The target is AMP-binding protein from Bacillota: MVDIFEEQVRKNPNNIAVIYEKERLTYRELNEKANILAQKLRGMGIKPDDFVAIAAQKSLEMVIGILGVIKAGGAYVPIDPKYPQERILYILSDCKPKSFINI

The starting binder is a nanobody, numbered sequentially along its chain: QVQLVESGGGLVQAGGSLRLSCAASRSDLNIVRMGWYRQAPGKQRELVADIYIGRPGDYADSVKGRFTIARDNAKNTAYLQMNSLKPEDTAVYYCNALSIYGSIKELWGQGTQVTVSS

Modelled complex:
Amino acid sequence: MVDIFEEQVRKNPNNIAVIYEKERLTYRELNEKANILAQKLRGMGIKPDDFVAIAAQKSLEMVIGILGVIKAGGAYVPIDPKYPQERILYILSDCKPKSFINI
Amino acid sequence: QVQLVESGGGLVQAGGSLRLSCAASRSDLNIVRMGWYRQAPGKQRELVADIYIGRPGDYADSVKGRFTIARDNAKNTAYLQMNSLKPEDTAVYYCNALSIYGSIKELWGQGTQVTVSS
């Protein structure tokens, strides 16, 4: 997935990659934002296949978050903030993510 | 407002021990994870140890066998026992917590200095 995405960035950097409501990002913009997040995650010591929890509803930030985690080599754990607290507790205590991204 | 209060840092000779404490200002929070990060001068912040409620602690390779993390869930307090300290353990140590009370929030302490002299 990351390889296919990065090929599109090289070929079509100014094409629109994602649209959510009235906001949009080009392939270049999305790649740049995801790389910044990926660098931050690696700087915090994320190792390949580490879980990174993402608390987000649908948004451009969710897409950036997911792509950043994948670029860092991690595995994302989606957390809907509207889940009952017991369910959130179970998911987090079971997966034990190394990092948490709140969007 | 919830705050994390760190204590136990200081100056110690190599081979010595320190015990860090981190307490949340409220005991009625659902804190699912507590942990310790450290940042030495000129280096990026790194995870030292963390502990999820109901689970054993996890440790960075550099501290395994020397550091032990534990928590008192009734007090929302975490402890980091640091034994066999080395000069390379010198850093500011930051407490971190993940709370799920009301909303999912990440909390940070202000940091406590640990200095290990030879």
């Amino acid at each position: 997935m990351v390889d296919i995405f990065e090929e599109q960035v090289r070929k079509n950097p100014n094409n629109i990659a994602v649209i959510y409501e009235k906001e949009r990002l080009t392939y270049r913009e999305l790649n740049e934002k995801a790389n910044i997040l990926a660098q931050k995650l690696r700087g915090m010591g994320i190792k390949p296949d580490d879980f990174v929890a993402i608390a987000a509803q649908k948004s451009l930030e969710m897409v950036i978050g997911i792509l950043g985690v994948i670029k860092a080599g991690g595995a994302y754990v989606p957390i809907d903030p509207k889940y009952p607290q017991e369910r959130i507790l179970y998911i987090l205590s079971d997966c034990k993510p190394k990092s948490f991204i709140n969007i | 407002q919830v705050q994390l209060v760190e204590s136990g840092g200081g100056l110690v000779q190599a081979g010595g021990s320190l015990r860090l404490s981190c307490a949340a200002s409220r005991s009625d929070l659902n804190i699912v994870r507590m942990g310790w990060y450290r940042q030495a001068p000129g280096k990026q912040r790194e995870l030292v140890a963390d502990i999820y409620i109901g689970r054993p602690g996890d440790y960075a390779d550099s501290v395994k066998g020397r550091f032990t993390i534990a928590r008192d869930n009734a007090k929302n307090t975490a402890y980091l026992q640091m034994n066999s300290l080395k000069p390379e353990d010198t850093a500011v140590y930051y407490c971190n917590a993940l709370s799920i009370y009301g909303s999912i929030k990440e909390l940070w302490g202000q940091g406590t200095q640990v200095t290990v002299s030879s």

Nothing here has been measured: all structures and effects on binding are a model's predictions.

## Mutant 1

Weaker or stronger: the binder with Y52F/L98W?

Prediction: Stronger. In the binder's CDR3, L98 touches only target F100, whereas the larger tryptophan spans target P97, K98, S99 and F100. In CDR2, F52 keeps the tyrosine's contacts with target L92, S93, K96 and P97, but has no hydroxyl to hydrogen-bond to the P97 backbone. Elsewhere, binder E106 gains contact with target F100, binder D50 loses its salt bridge to target K98, and binder I104 leaves target I88. The tryptophan's broad coverage may outweigh these losses, though neither swap is tested alone. Both carry forward.

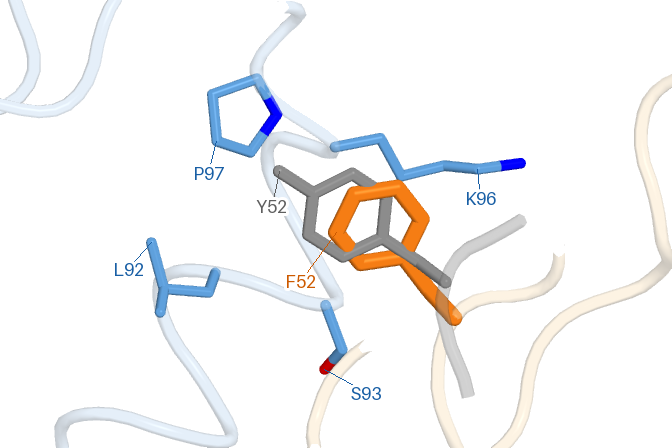
Y52F is shown with the old side chain in gray, the new one in orange, and target L92, S93, K96 and P97 in blue. Only one of the repeated predictions is pictured each time, with dashes for its possible hydrogen bonds; the text goes by what most predictions agree on, which may be fewer bonds.

## Mutant 2

Could W98N/Y101L boost binding over the best design so far?

Prediction: No, it likely reduces binding sharply. The model finds no reliable way to dock this mutant. A small, polar asparagine probably cannot replace the tryptophan's broad face against target P97 through F100. Binder Y101 only grazes target Q85, making its replacement the less likely cause. Neither swap is kept.

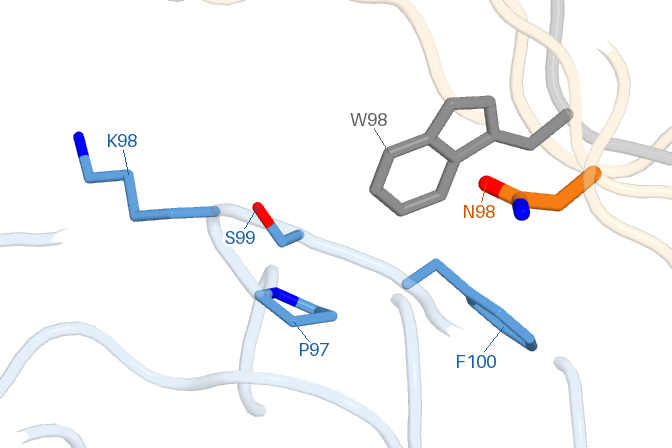
W98N is shown beside target P97, K98, S99 and F100.

## Mutant 3

Is F52Y/E106F a favourable change for binding the target?

Prediction: No, highly unfavourable. No convincing complex forms, and both swaps are dropped. F52Y restores a hydroxyl beside target P97, while E106F puts a bulky ring in place of the glutamate against target F100. The starting binder docks with Y52, so the trouble may lie with the new ring at 106, or with tyrosine in the presence of binder W98.

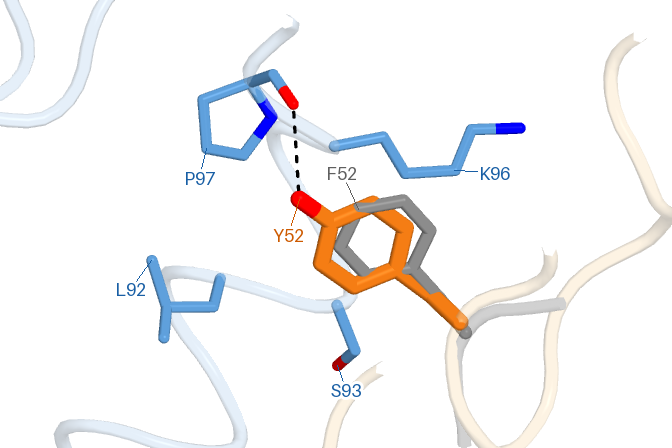
F52Y is shown with target L92, S93, K96 and P97.

## Mutant 4

Is the F52E/I100V/I104T version a better binder than the best design so far?

Prediction: No, it is a far poorer binder. It has no dependable bound structure and is set aside. All three swaps remove nonpolar surface. Glutamate puts a charge where F52 meets target L92 and P97, valine shortens the side chain on target Q85, I88 and L89, and threonine brings a hydroxyl toward target I79 and F100. Lost hydrophobic packing is a plausible shared cause.

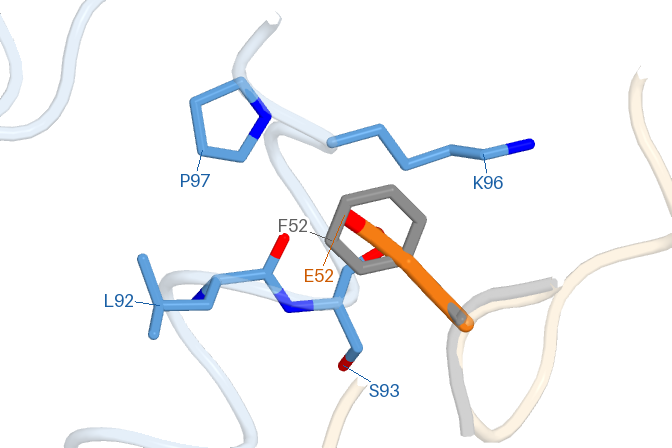
F52E is overlaid on the earlier design's pose, near target L92, S93, K96 and P97.

## Mutant 5

What is the net effect on binding when the best design so far takes on V32T/I104H?

Prediction: A large net loss. The model cannot place the mutant with confidence, and neither swap stays. Beforehand, V32 in CDR1 rests on target L89 and L92, and I104 in CDR3 on target I79 and F100. Both replacements are more polar, and burying them against these oily side chains probably costs hydrogen bonds to water with little in return.

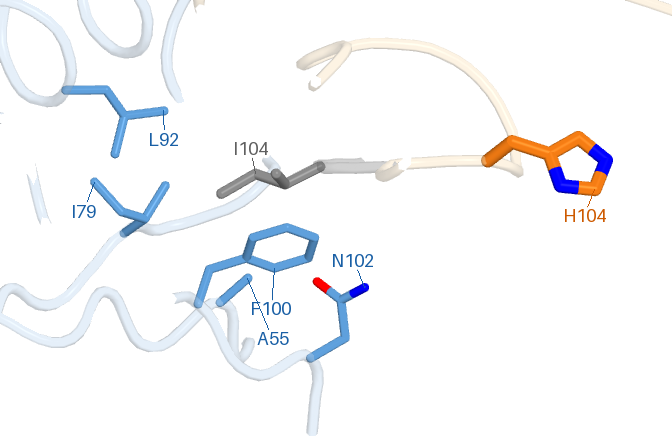
I104H is overlaid on the earlier design's pose, among target A55, I79, L92, F100 and N102.

## Mutant 6

Weaker or stronger: the binder with W98L/E106Y?

Prediction: Weaker. Leucine at 98 again reaches only target F100, giving up target P97, K98 and S99. The new Y106 lies against target F100 and hydrogen-bonds to its backbone, while binder V32 picks up target S93 and binder I104 regains target I88. These additions apparently fail to make up for the tryptophan, so the binder retains W98 and E106.

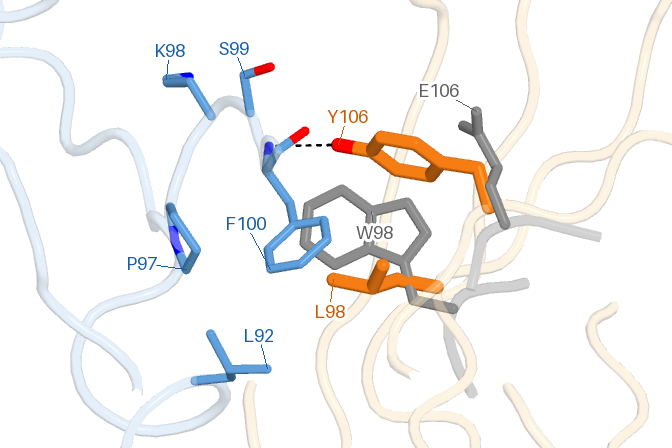
W98L/E106Y is shown with target L92, P97, K98, S99 and F100.

## Mutant 7

Could S99I/I100L/K105Q tighten the binder's hold on the target?

Prediction: Yes, it likely boosts binding. The contacts of these CDR3 residues do not explain why. Binder L100 meets the same target Q85, I88 and L89 as the isoleucine it replaces. Before and after, binder position 99 has no lasting contact with the target, and position 105 only brushes target F100. Leucine may fit the helix better, or the loop may settle differently. All three swaps carry forward.

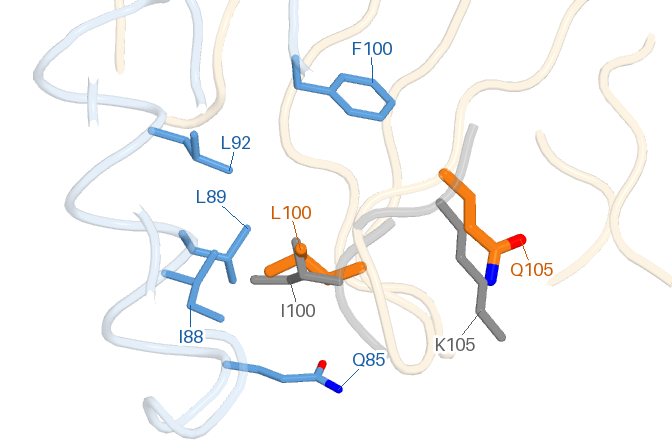
I100L/K105Q is shown with target Q85, I88, L89, L92 and F100.

## Mutant 8

Would I31Y/F52Q be a favourable change for binding?

Prediction: No, strongly unfavourable. No credible docking emerges, and the pair is discarded. I31 in CDR1 hardly reaches target L89, whereas F52 sits against target L92, S93, K96 and P97, where the helix gives way to a loop. Trading that flat ring for a flexible, polar amide is the likelier problem, although a bulky tyrosine at 31 could also interfere.

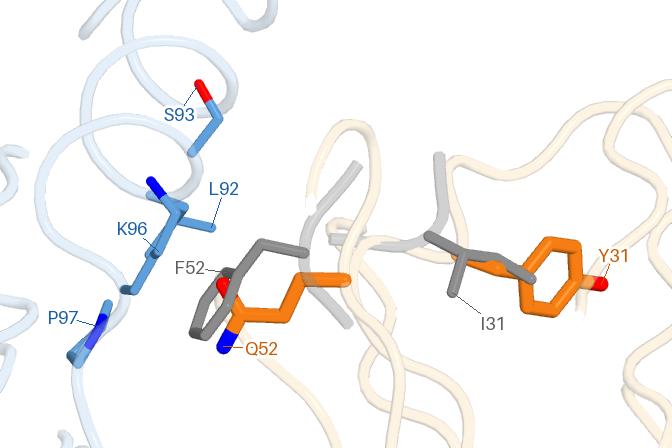
I31Y/F52Q is shown with target L92, S93, K96 and P97.

## Mutant 9

Does the R55H/D58Y/L100G version bind better than the best design so far?

Prediction: No, it binds far more poorly. Its position on the target is unresolved, and none of the swaps is kept. In CDR2, R55 forms a salt bridge with target D94 and a hydrogen bond to the target S93 backbone, while D58 pairs with target K96. A shorter, mostly neutral histidine and an uncharged tyrosine would likely forfeit both salt bridges. Glycine at 100 also removes the side chain covering target Q85, I88 and L89, so the blame cannot be assigned to one swap.

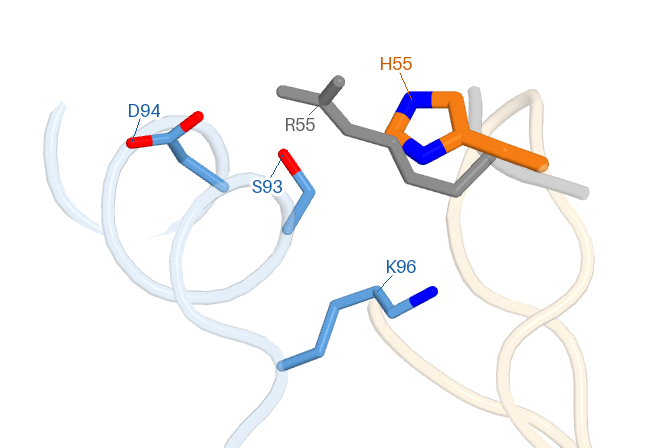
R55H is overlaid on the earlier design's pose, beside target S93, D94 and K96.

## Mutant 10

What is the net effect of I31S/V32I/S103I on binding?

Prediction: A net loss. Serine at 31 gives up a faint contact with target L89, and the larger I32 meets the same target L89 and L92 as valine. I103 rests on target N102, which serine only skims, but binder I104 loses the contact it has by now with target L92. Extra bulk at 32 might nudge CDR3 away from the helix, though that swap is not isolated. The best design so far stands.

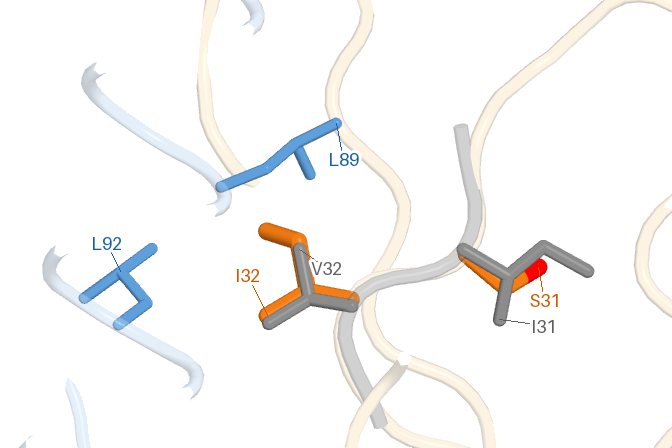
I31S/V32I is shown next to target L89 and L92.

## Mutant 11

Weaker or stronger: the binder with V32Y/F52L/I104F?

Prediction: Much weaker. The model settles on no trustworthy complex, and the swaps are dropped. Binder V32 and I104 both touch target L92, so large rings at both positions may crowd the same spot. Meanwhile, F52L removes the ring lying against target K96 and P97. Hydrophobic character alone seems insufficient without a matching shape.

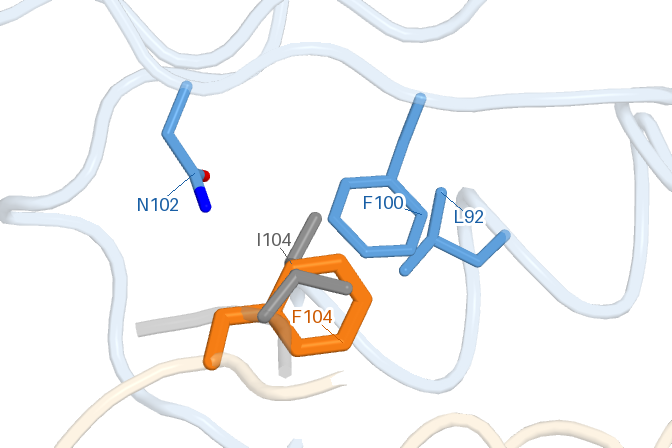
I104F is overlaid on the earlier design's pose, near target L92, F100 and N102.

## Mutant 12

Could N30Q/W98S raise the binder's affinity for the target?

Prediction: No, it likely lowers affinity greatly. No clear binding mode appears, and neither swap is retained. N30 in CDR1 hydrogen-bonds to target Q85 and touches target L89, an arrangement that the longer glutamine may upset. Serine at 98 could cover little of target P97 through F100, so the result fits the idea that a small polar residue cannot stand in for W98.

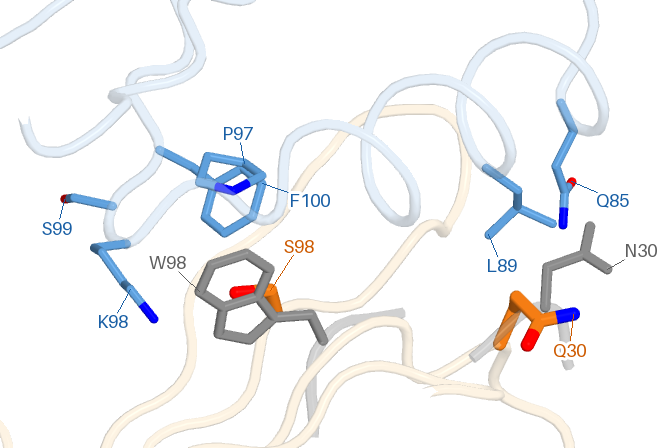
N30Q/W98S is shown with target Q85, L89, P97, K98, S99 and F100.

## Mutant 13

Does R55G/W98Y/S103K count as a favourable change?

Prediction: No, it is very unfavourable. The mutant cannot be docked reliably and is set aside. Glycine at 55 lacks the side chain that engages target S93, D94 and K96. Tyrosine keeps position 98 aromatic but offers less surface than tryptophan, and lysine at 103 adds a charge near target N102. With the arginine also gone, this does not show whether tyrosine alone would be tolerated.

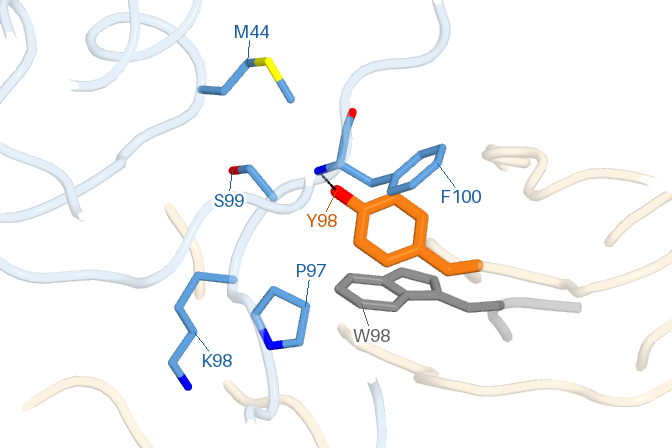
W98Y is shown with target M44, P97, K98, S99 and F100.

## Mutant 14

Is the F52P/L100I/S103G version a better binder than the best design so far?

Prediction: No, it is a much poorer one. It yields no well-defined complex, and no swap is kept. Proline removes the ring at 52 from target L92 and P97 and may distort CDR2. That seems the likeliest cause, since earlier designs dock with isoleucine at 100 and binder S103 scarcely meets target N102. Glycine could still loosen CDR3.

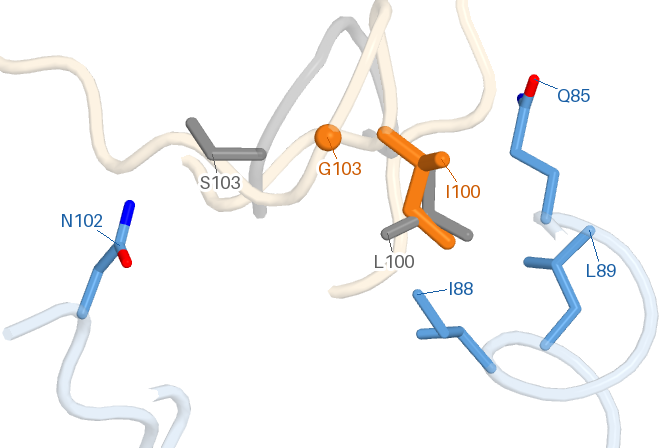
L100I/S103G is shown with target Q85, I88, L89 and N102.

## Mutant 15

What is the net effect on binding of adding V32A/I104L to the best design so far?

Prediction: A net gain. Alanine at 32 only grazes target L89 and L92, which valine rests against. Leucine at 104 preserves the contacts with target L92 and F100, along with the backbone hydrogen bond to target N102. The contacts alone do not account for the gain, but a smaller residue at 32 and different branching at 104 may ease the fit around target L92. Both swaps carry forward.

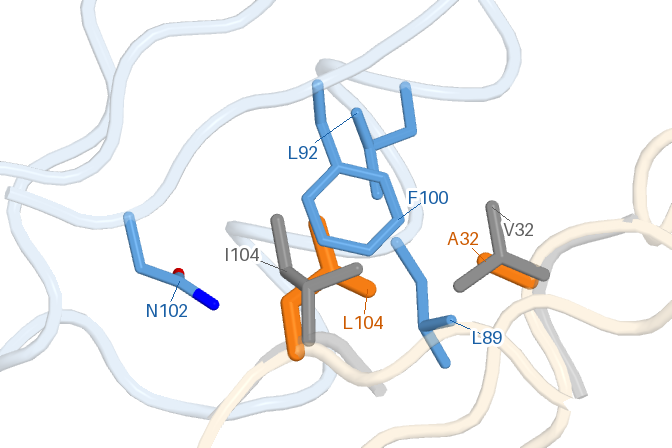
V32A/I104L is shown with target L89, L92, F100 and N102.

## Mutant 16

Weaker or stronger: the binder with N30Y/I53T/W98F?

Prediction: Far weaker. The model offers no firm placement, and the swaps are rejected. Tyrosine at 30 probably disrupts the hydrogen bond to target Q85, while threonine makes CDR2 position 53 smaller and more polar against target L89. Phenylalanine at 98 has less surface to lay across target P97 through F100. Any of the three could contribute.

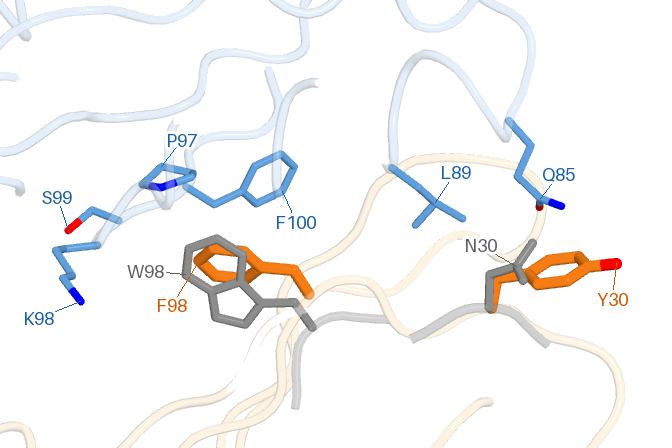
N30Y/W98F is shown with target Q85, L89, P97, K98, S99 and F100.

## What the target wants

The best design overall carries V32A/Y52F/L98W/S99I/I100L/I104L/K105Q: QVQLVESGGGLVQAGGSLRLSCAASRSDLNIARMGWYRQAPGKQRELVADIFIGRPGDYADSVKGRFTIARDNAKNTAYLQMNSLKPEDTAVYYCNAWILYGSLQELWGQGTQVTVSS

It is predicted to bind far better than the starting design, with moderate confidence in the modelled interface.

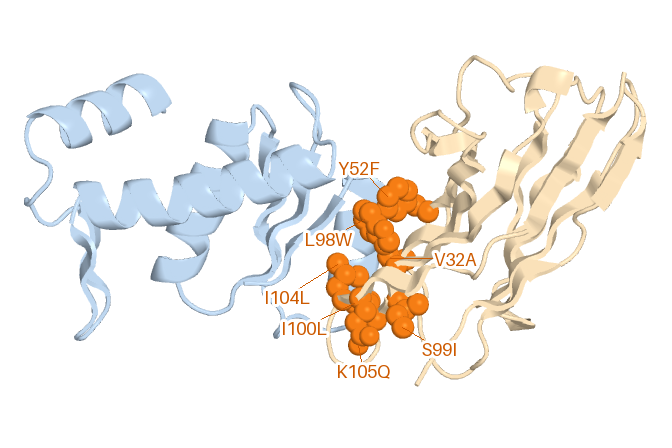
The final complex shows the target in pale blue and the binder in pale orange, with side chains that differ from the start as orange spheres.

The predictions favour two aromatic anchors on the binder: W98 across target P97 through F100, and F52 against target L92, S93, K96 and P97. Around them, they favour medium-sized aliphatic side chains, with binder L100 on target Q85, I88 and L89, binder I53 on target L89, and binder L104 on target L92 and F100. A small alanine suffices at binder position 32.

Polar contacts complete the modelled interface. Binder R55 and D58 supply opposite charges to target D94 and K96, respectively. Binder N30 hydrogen-bonds to target Q85, and binder L104 makes a backbone hydrogen bond to target N102. Binder E106 adds packing against target F100.

Every mutant combines swaps, so the preference at any one position is an inference. Taken together, the predictions favour keeping both anchors and both salt bridges, while avoiding extra bulk at binder position 32, rings at 104 or 106, and polar replacements on the hydrophobic face.